# Side-chain swaps in an antibody against a Mytilus cystatin-A-like protein

The target was a cystatin-A-like protein from the mussel Mytilus, possibly a single domain of it. The antibody's site ran from a loop near the N-terminus across the start of a helix and onto neighbouring strands.

Target sequence: MADIIIGGYEDEQRSDVEVQALVDNNPEMRTDVQRARHGIDPGHMTSLTYRRQIVAGTNFIVKVFTENNEYLLLFIFQSLPYTKEQPKLTSLRVTSAIETF

Starting antibody Fv: VH: QVQLVQSGSELKKPGASVKVSCKASEYTFTGSFINWVKQAPGQGFEWMGWIFTKNGVPTYAQGFTGRFVFSLDTSVSTAYLQISSLKAEDTATYYCANQDNSALAYWGQGTTVTVSS VL: DVVMTQTPPSLPVNPGEPASISCRSSQSLLAAFGNNRLHWYLQKPGQSPQLLIYKASNRASGVPDRFSGSGSGTDFTLKISWVEAEDVGVYFCSQSLGITDTFGGGTKLEIK

A model of the two together, with the target as the first chain:
């Protein structure tokens, strides 16, 4: 057992269309990010990479690039499919192009 | 539809530099990932890394963090691979490729760089 | 890096016969949303590679339905239900799970 999984998150992976959809298909995601950024609207957020943690559902950390040329880590929870709930932003953190997470 | 057109093949001496261009047609350039792939003669493929066209930030594979530089000129929808201090082992065909669904969906025709003394 | 092992290295077939190519990864390629980050390419003689199958089982646009991909986790198979002369070339699998792509060693398909 490697000590890098003491957070329970898998290694960083390239984003893909389904990960981008976590950000795009929830109409509340952009508004929730804007609220957490104290009113700063991110515009379109392009997902670059992500990590995930399997729980009862899935926790994602998604690194995005915003229309303001900022990098954010979005902490997103997706509940199990039978709940039919939208993915939820649980927190965010400002980051940089090169910072690993 | 999507086309990637690369610059012509090059014959170089050890120690020289080469800059390979990869021009994208139409709307696939902005917001995409242009990958570079090396194929040495008679060999398989080595992924060299990619560059995100929206911000110009490259990611390099482990063995390609030194003499290899990815860059863009967005005004002409063109990505570049520059190799400095050329060595005989750099002799290969270099491909640019556009990523879609995590796969390398569209490939340039390749640019052969030959390094000989 | 994820090691991709591809067999056989050479595959002579008669036209009209089926062909099967195996690709095995050193770790599971199953990513989020049930997607296996495994892809198949064909490089015909003198040409650049072309994508055949993405995410283990999805045919790329314009690829005939006689090509199919299957498998999950670490074991993947490309099948050609009947081989045609135009199928000659070298087939490669690749993985895109992490930040680094890696490729299998290739399978040269030849007409007997």
């Amino acid at each position: 057992m490697a000590d890098i999984i003491i957070g329970g998150y898998e290694d960083e992976q390239r984003s893909d269309v389904e990960v981008q959809a976590l950000v795009d298909n929830n109409p509340e995601m952009r508004t929730d990010v804007q609220r957490a950024r104290h009113g700063i609207d991110p515009g379109h957020m392009t997902s670059l990479t992500y990590r995930r943690q399997i729980v009862a559902g899935t926790n994602f950390i998604v690194k995005v690039f915003t229309e303001n040329n900022e990098y954010l880590l979005l902490f997103i929870f997706q509940s199990l499919p039978y709940t039919k709930e939208q993915p939820k932003l649980t927190s965010l953190r400002v980051t940089s192009a090169i910072e690993t997470f | 539809q999507v086309q990637l057109v690369q610059s012509g093949s090059e014959l170089k001496k050890p120690g020289a530099s080469v800059k390979v261009s990869c021009k994208a047609s139409e709307y696939t350039f902005t917001g995409s990932f242009i990958n570079w792939v090396k194929q040495a003669p008679g060999q398989g493929f080595e992924w060299m890394g990619w560059i995100f066209t929206k911000n110009g930030v490259p990611t390099y594979a482990q063995g390609f963090t030194g003499r290899f530089v990815f860059s863009l000129d967005t005004s002409v929808s063109t990505a570049y691979l520059q190799i400095s201090s050329l060595k005989a082992e750099d002799t290969a065909t270099y491909y640019c490729a556009n990523q879609d669904n995590s796969a390398l969906a569209y490939w340039g025709q390749g640019t052969t760089v030959t390094v000989s003394s | 890096d994820v090691v991709m092992t591809q067999t056989p290295p050479s595959l002579p077939v008669n036209p009209g016969e089926p062909a099967s190519i195996s690709c095995r990864s050193s770790q599971s390629l199953l990513a989020a949303f049930g997607n296996n980050r495994l892809h198949w390419y064909l490089q015909k003689p003198g040409q650049s590679p072309q994508l055949l199958i993405y995410k283990a089982s999805n045919r790329a646009s314009g690829v005939p339905d006689r090509f199919s991909g299957s498998g999950s986790g670490t074991d993947f198979t490309l099948k050609i239900s009947w081989v045609e002369a135009e199928d000659v070339g070298v087939y490669f699998c690749s993985q895109s799970l992490g930040i680094t792509d890696t490729f299998g060693g290739g399978t040269k398909l030849e007409i007997k």

All structures and outcomes here were predicted by computer, and none was tested in the laboratory. Residues are numbered sequentially along each chain, without an antibody numbering scheme.

In the starting model, heavy-chain CDR-H2 lay against target T46, L48 and F65, while light-chain CDR-L1 met the helix and target Y50, R52 and F60. Both CDR3 loops reached target R14. Each mutant was built on and compared with the baseline, meaning the best design up to that point.

1. The first mutant carried heavy-chain Q99R+N101D in CDR-H3. The glutamine had hydrogen-bonded to target R14, and the asparagine had only grazed target D16 and V17. Predicted affinity increased, and both swaps entered the baseline. The arginine packed against target R14, while the aspartate lay against target V17 and hydrogen-bonded to its backbone. These contacts may have outweighed the cost of placing like charges near target R14 and D16, though neither swap could be credited alone.

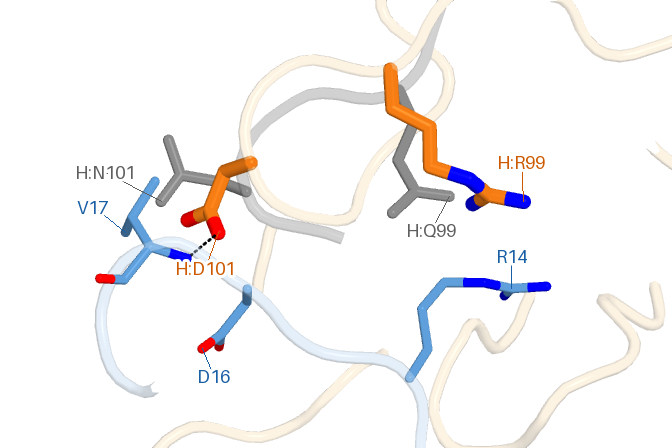
Heavy-chain Q99R+N101D is shown with old side chains in gray, new ones in orange, and target R14, D16 and V17 in blue. Each close-up shows one of several predicted models, with close polar atoms joined by dashes; the text follows the consensus of the predictions, so the two can differ.

2. Light-chain F33K replaced a CDR-L1 ring that had rested on target E18, V19 and F60. Predicted affinity decreased sharply. The complex could not be modelled with confidence, so no new contacts could be read. Lysine might look like a partner for a glutamate, but its charge was probably a poor match for the nonpolar valine and phenylalanine alongside.

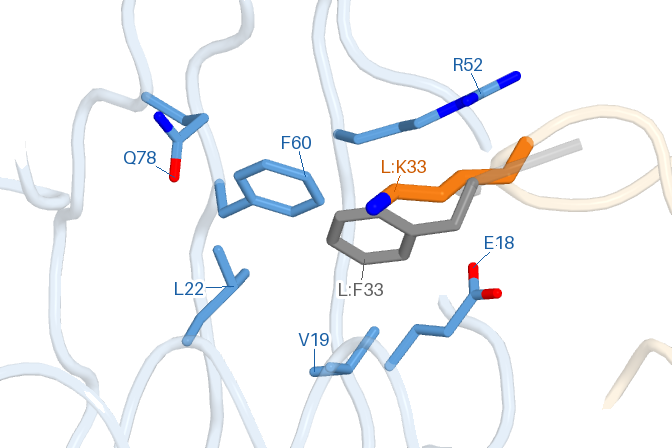
Light-chain F33K is shown with target E18, V19, L22 and F60.

3. This mutant combined heavy-chain F33I + light-chain N35I, in CDR-H1 and CDR-L1. The phenylalanine had leaned on target L48, and the asparagine had brushed target D16 and E18. The pair decreased predicted affinity. Light-chain I35 packed against target E18, but heavy-chain I33 hardly reached target L48, and heavy-chain D101 lost its bond to the target V17 backbone. The losses plausibly outweighed the gains, with each swap's share unknown.

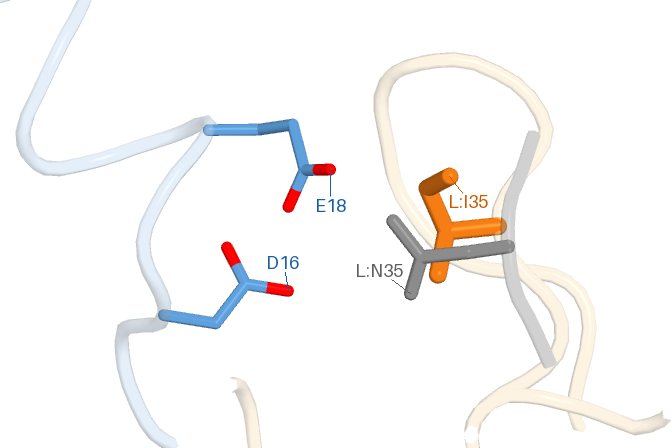
Light-chain N35I appears beside target D16 and E18.

4. Next came heavy-chain F52V + light-chain N35G. The CDR-H2 phenylalanine had covered target L48 and F65, whereas the asparagine had made only glancing contact with target D16 and E18. A large decrease in predicted affinity followed, and the antibody had no reliable placement. Valine may have been too short to cover the hydrophobic patch, or glycine may have loosened CDR-L1.

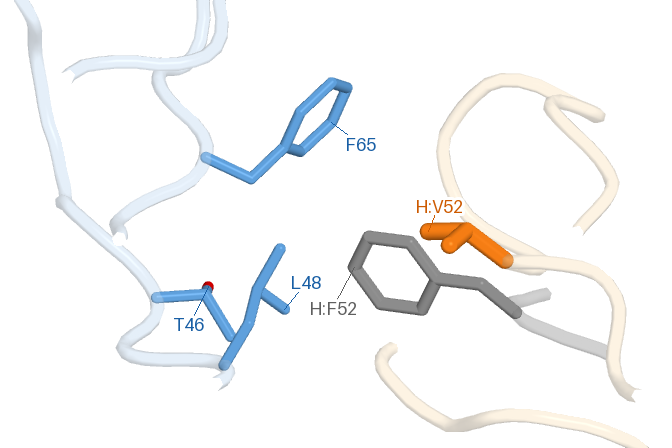
Heavy-chain F52V is drawn with target T46, L48 and F65.

5. Light-chain G98T added a side chain in CDR-L3, where the glycine had made a backbone hydrogen bond to target R14. Predicted affinity increased, so the swap was carried forward. Threonine kept that bond, and light-chain N35 gained one to target D16. With no new contact from the threonine itself, the cause was unclear. Its branched side chain may have steadied the loop in a suitable shape, since threonine allows far less backbone freedom than glycine.

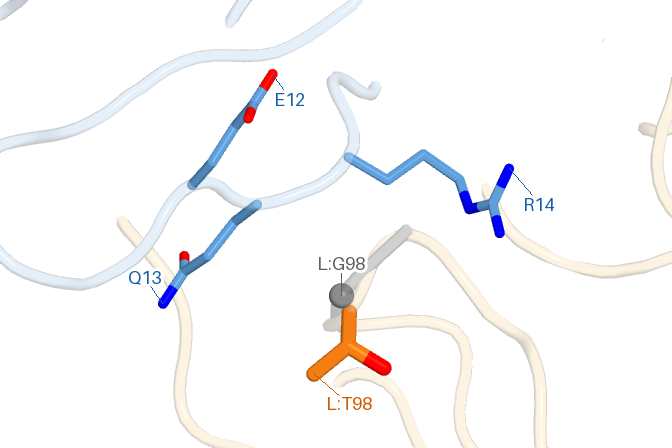
Light-chain G98T is shown beside target E12, Q13 and R14.

6. Light-chain R37F changed a CDR-L1 arginine that had packed and formed a salt bridge with target D16, and had hydrogen-bonded to the target R14 backbone. The result was a steep decrease in predicted affinity. The ring still touched target D16 but could make neither polar interaction, and hydrogen bonds to target V17 and Y50 disappeared elsewhere. This acidic spot apparently called for charge and hydrogen-bond donors, which bulk could not replace.

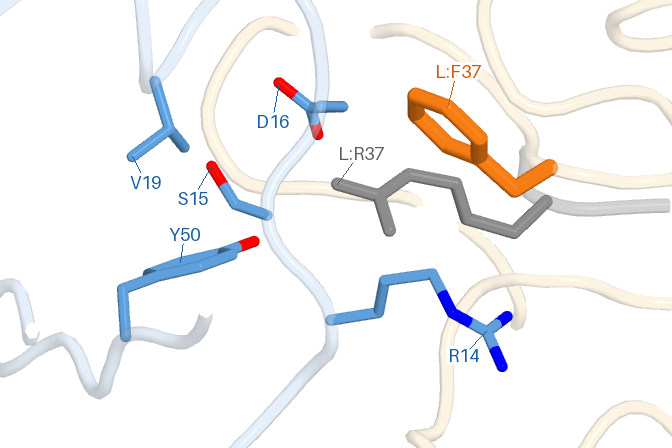
Light-chain R37F appears with target R14, D16, V19 and Y50.

7. Heavy-chain D101S revisited the CDR-H3 aspartate, which had touched target V17 and bonded to its backbone while sitting near the like charge of target D16. Predicted affinity decreased. Serine merely skimmed target D16 and gave up the V17 contacts. This single swap supported the aspartate's value: its hydrogen bond and packing seemed to be worth more than relief from charge repulsion.

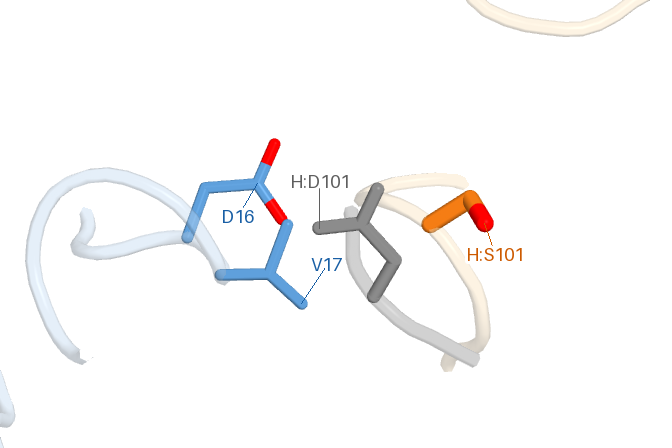
Heavy-chain D101S is drawn beside target D16 and V17.

8. Light-chain A32S added a hydroxyl in CDR-L1. The alanine had nestled among target Y50, R52 and F60, with its backbone hydrogen-bonded to Y50. Predicted affinity decreased greatly. Serine hydrogen-bonded to target Y50 and R52 but no longer packed against F60. A buried hydroxyl must give up its bonds to water, and the new ones perhaps failed to repay both that cost and the lost nonpolar contact.

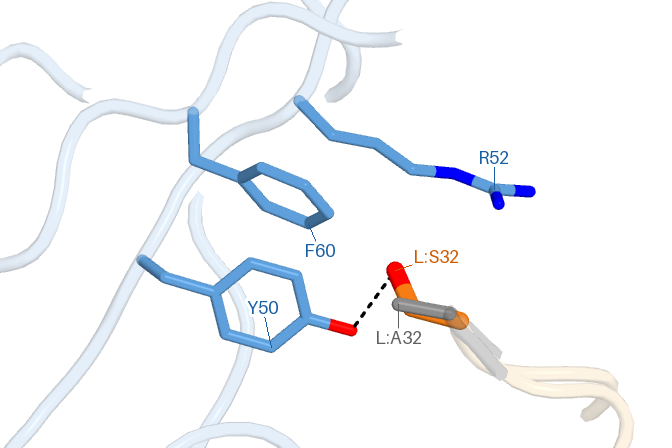
Light-chain A32S is shown among target Y50, R52 and F60.

9. Light-chain A32F put an aromatic ring in place of the same methyl group against target Y50, R52 and F60. The decrease in predicted affinity was large, and no trustworthy arrangement of the complex emerged. Phenylalanine is nonpolar like alanine, so size was the likelier problem: the space may have held little more than a methyl group.

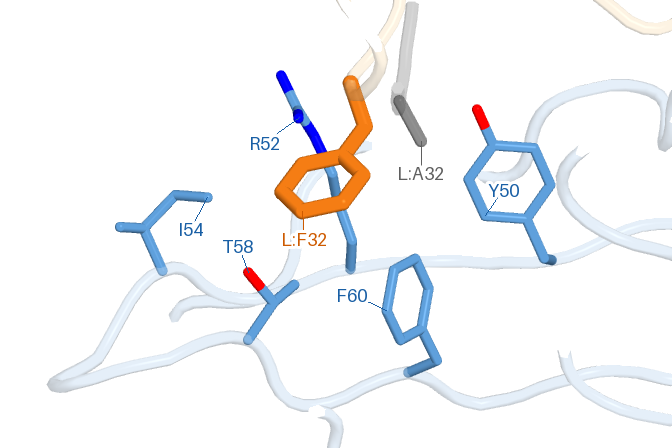
Light-chain A32F appears with target Y50, R52, I54, T58 and F60.

10. Heavy-chain D101H + light-chain A32Q altered both the aspartate at target V17 and the alanine at target Y50, R52 and F60. Together they decreased predicted affinity severely, leaving the binding geometry uncertain. Glutamine is both larger and more polar than alanine, so it may have combined the drawbacks of the earlier swaps there. Losing the aspartate could also have contributed.

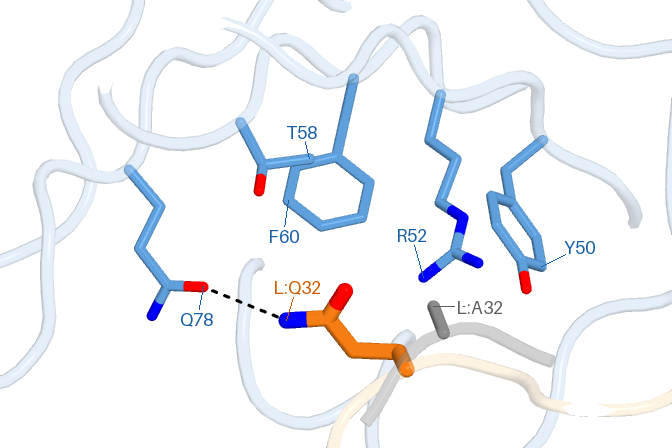
Light-chain A32Q is drawn with target Y50, R52, T58, F60 and Q78.

11. Light-chain T100D placed an acid in CDR-L3, where threonine had scarcely reached target R14. Predicted affinity was essentially unchanged, and the baseline kept threonine. The aspartate remained just as marginal to target R14 and formed no salt bridge. An opposite charge nearby presumably offered little without the geometry to pair up.

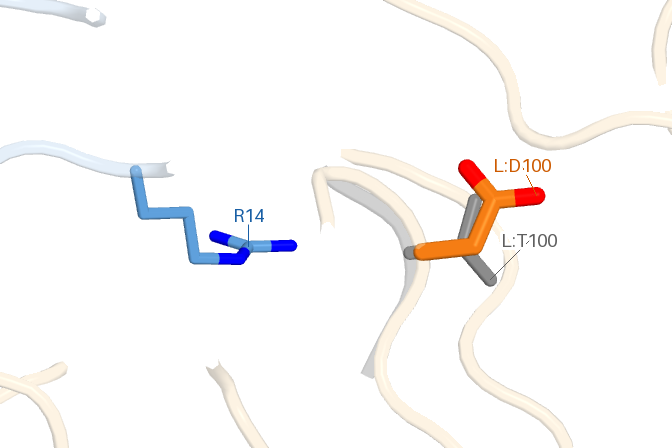
Light-chain T100D is shown with target R14.

12. Light-chain F33M exchanged the CDR-L1 ring, which in this baseline lay on target E18, V19, L22 and F60, for a flexible nonpolar chain. Predicted affinity decreased by a wide margin. Methionine retained all those partners except V19, and light-chain A32 and N35 gained hydrogen bonds to target R52 and E18, respectively. Hydrophobicity alone seemed insufficient, perhaps because a flat, rigid ring filled the space better.

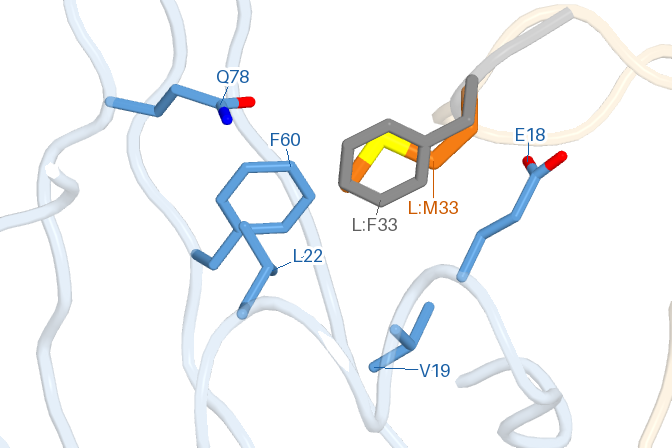
Light-chain F33M appears among target E18, V19, L22 and F60.

13. Light-chain F33L substituted a branched side chain for that same ring on target E18, V19, L22 and F60. It brought a large decrease in predicted affinity. Leucine missed target L22, and the neighbouring hydrogen bonds seen with methionine reappeared. Taken with lysine and methionine, this suggested that the patch needed phenylalanine's size and shape to span it.

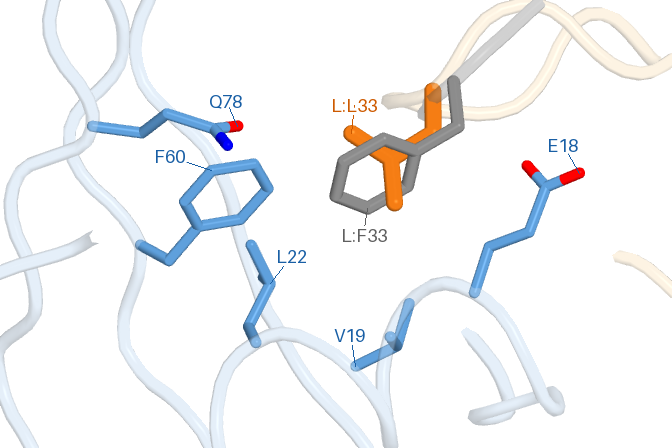
Light-chain F33L is drawn among target E18, V19, L22 and F60.

14. Light-chain I99L moved a side-chain branch in CDR-L3. Isoleucine had packed against target E12 and T49 and made a backbone hydrogen bond to target R14. Predicted affinity increased, making this mutant the baseline. Leucine preserved those contacts and also packed against target Q13 and R14. Because the two residues are isomers, the gain probably came from a closer fit to the target loop.

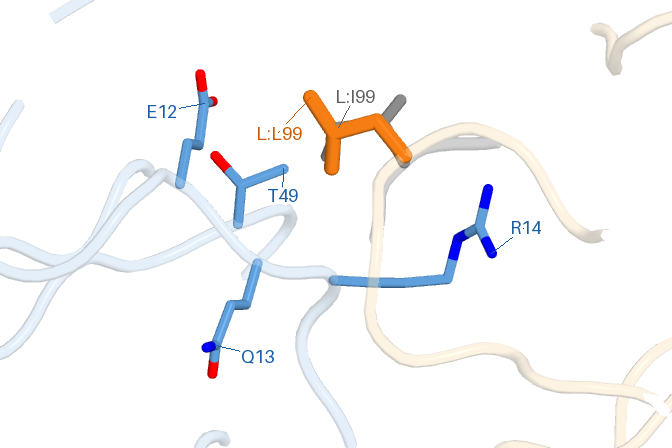
Light-chain I99L is shown with target E12, Q13, R14 and T49.

15. Light-chain N35D+L99F changed the asparagine hydrogen-bonded to target D16 and the leucine lying against target E12, Q13, R14 and T49. Predicted affinity decreased steeply, and the modelled complex was too uncertain to interpret. The aspartate may have been repelled by target D16 and E18, or the ring may have crowded the target loop. The two effects could not be separated.

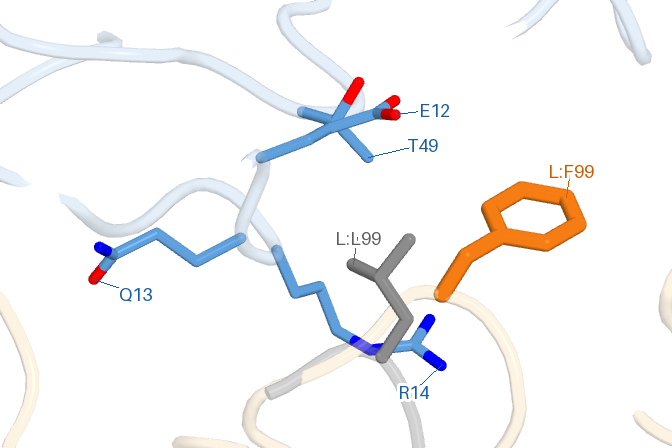
Light-chain L99F appears with target E12, Q13, R14 and T49.

16. Light-chain L97N introduced a polar side chain in CDR-L3, where leucine had rested on target Q13 and shared a backbone-to-backbone hydrogen bond with target R14. There was a decrease in predicted affinity. Asparagine only grazed both residues, while light-chain F33 lost contact with target L22 and light-chain N35 lost its bond to target D16. Leucine's packing may have helped hold the backbones together, even against a polar target residue.

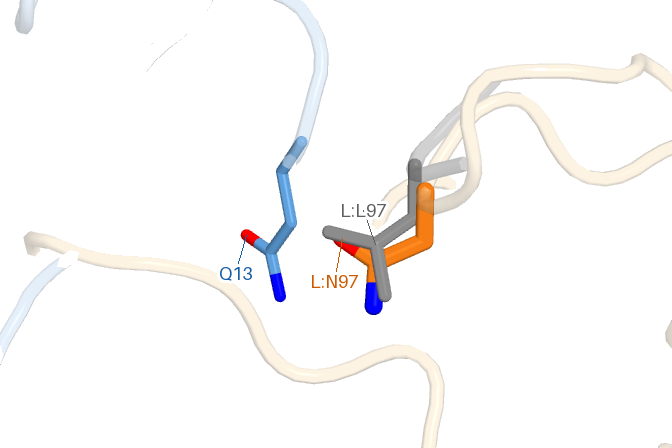
Light-chain L97N is drawn beside target Q13.

17. Heavy-chain S102K put a positive charge in CDR-H3, where serine had lightly touched target D16. Predicted affinity decreased. Lysine found no lasting partner, and the hydrogen bonds from heavy-chain D101 to target V17 and from light-chain N35 to target D16 were lost. Although light-chain K55 gained a salt bridge to target E18, the longer side chain seemed to unsettle more than it added.

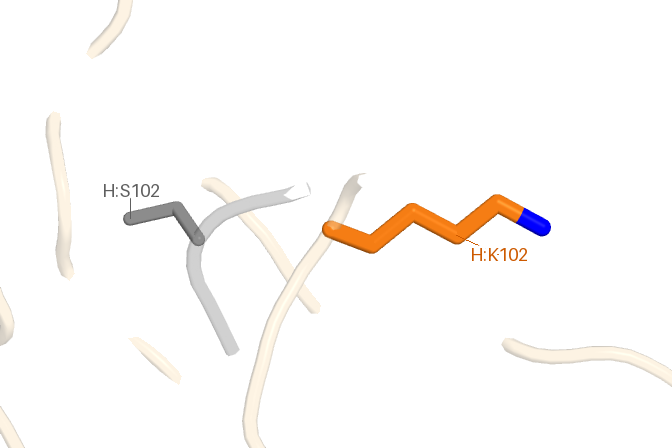
Heavy-chain S102K is shown with the old binder laid onto the new pose and no target residue near enough to draw.

The best design overall was mutant 14, carrying heavy-chain Q99R+N101D and light-chain G98T+I99L. Its predicted affinity was far higher than that of the starting antibody, and its interface was modelled with confidence.

Final antibody Fv: VH: QVQLVQSGSELKKPGASVKVSCKASEYTFTGSFINWVKQAPGQGFEWMGWIFTKNGVPTYAQGFTGRFVFSLDTSVSTAYLQISSLKAEDTATYYCANRDDSALAYWGQGTTVTVSS VL: DVVMTQTPPSLPVNPGEPASISCRSSQSLLAAFGNNRLHWYLQKPGQSPQLLIYKASNRASGVPDRFSGSGSGTDFTLKISWVEAEDVGVYFCSQSLTLTDTFGGGTKLEIK

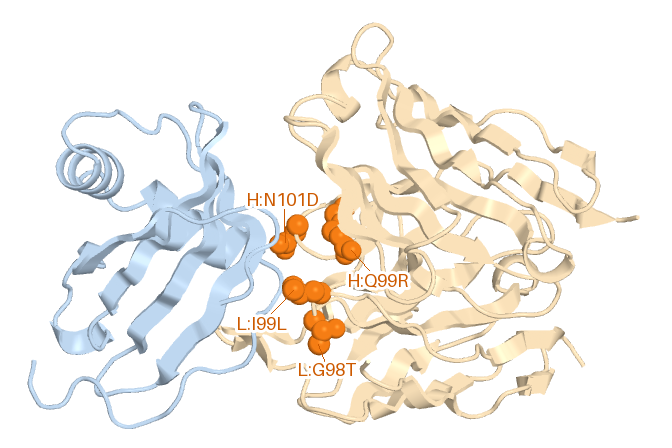
The whole final complex is shown with the target in pale blue, the binder in pale orange and the side chains that differ from the start as orange spheres.

Along the target loop from E12 to D16, the predictions favored backbone hydrogen bonds supported by close packing. That meant leucine at light-chain 97 and 99, with threonine preferred to glycine between them. Target R14 was the hub, also meeting heavy-chain W50 and R99 and forming a salt bridge with light-chain D101. Target D16 suited a positive, hydrogen-bonding partner at light-chain R37, accompanied by light-chain K55 and N35. Aspartate was favored at heavy-chain 101, where it could accept a bond from the target V17 backbone despite the nearby acid. Heavy-chain R99 was never tested alone.

On the helix and strands, the predictions favored nonpolar side chains of closely matched size: a small alanine at light-chain 32 against target Y50, R52 and F60, and phenylalanine at light-chain 33 across target E18, V19, L22 and F60. Keeping heavy-chain F33 and F52 over target L48 and F65 also looked preferable, though that evidence came only from paired swaps. The changes to avoid were added bulk or polarity at light-chain 32, removal of the ring at light-chain 33 or the arginine at light-chain 37, and a polar replacement at light-chain 97. Charges added at the rim without a partner in reach brought no predicted benefit.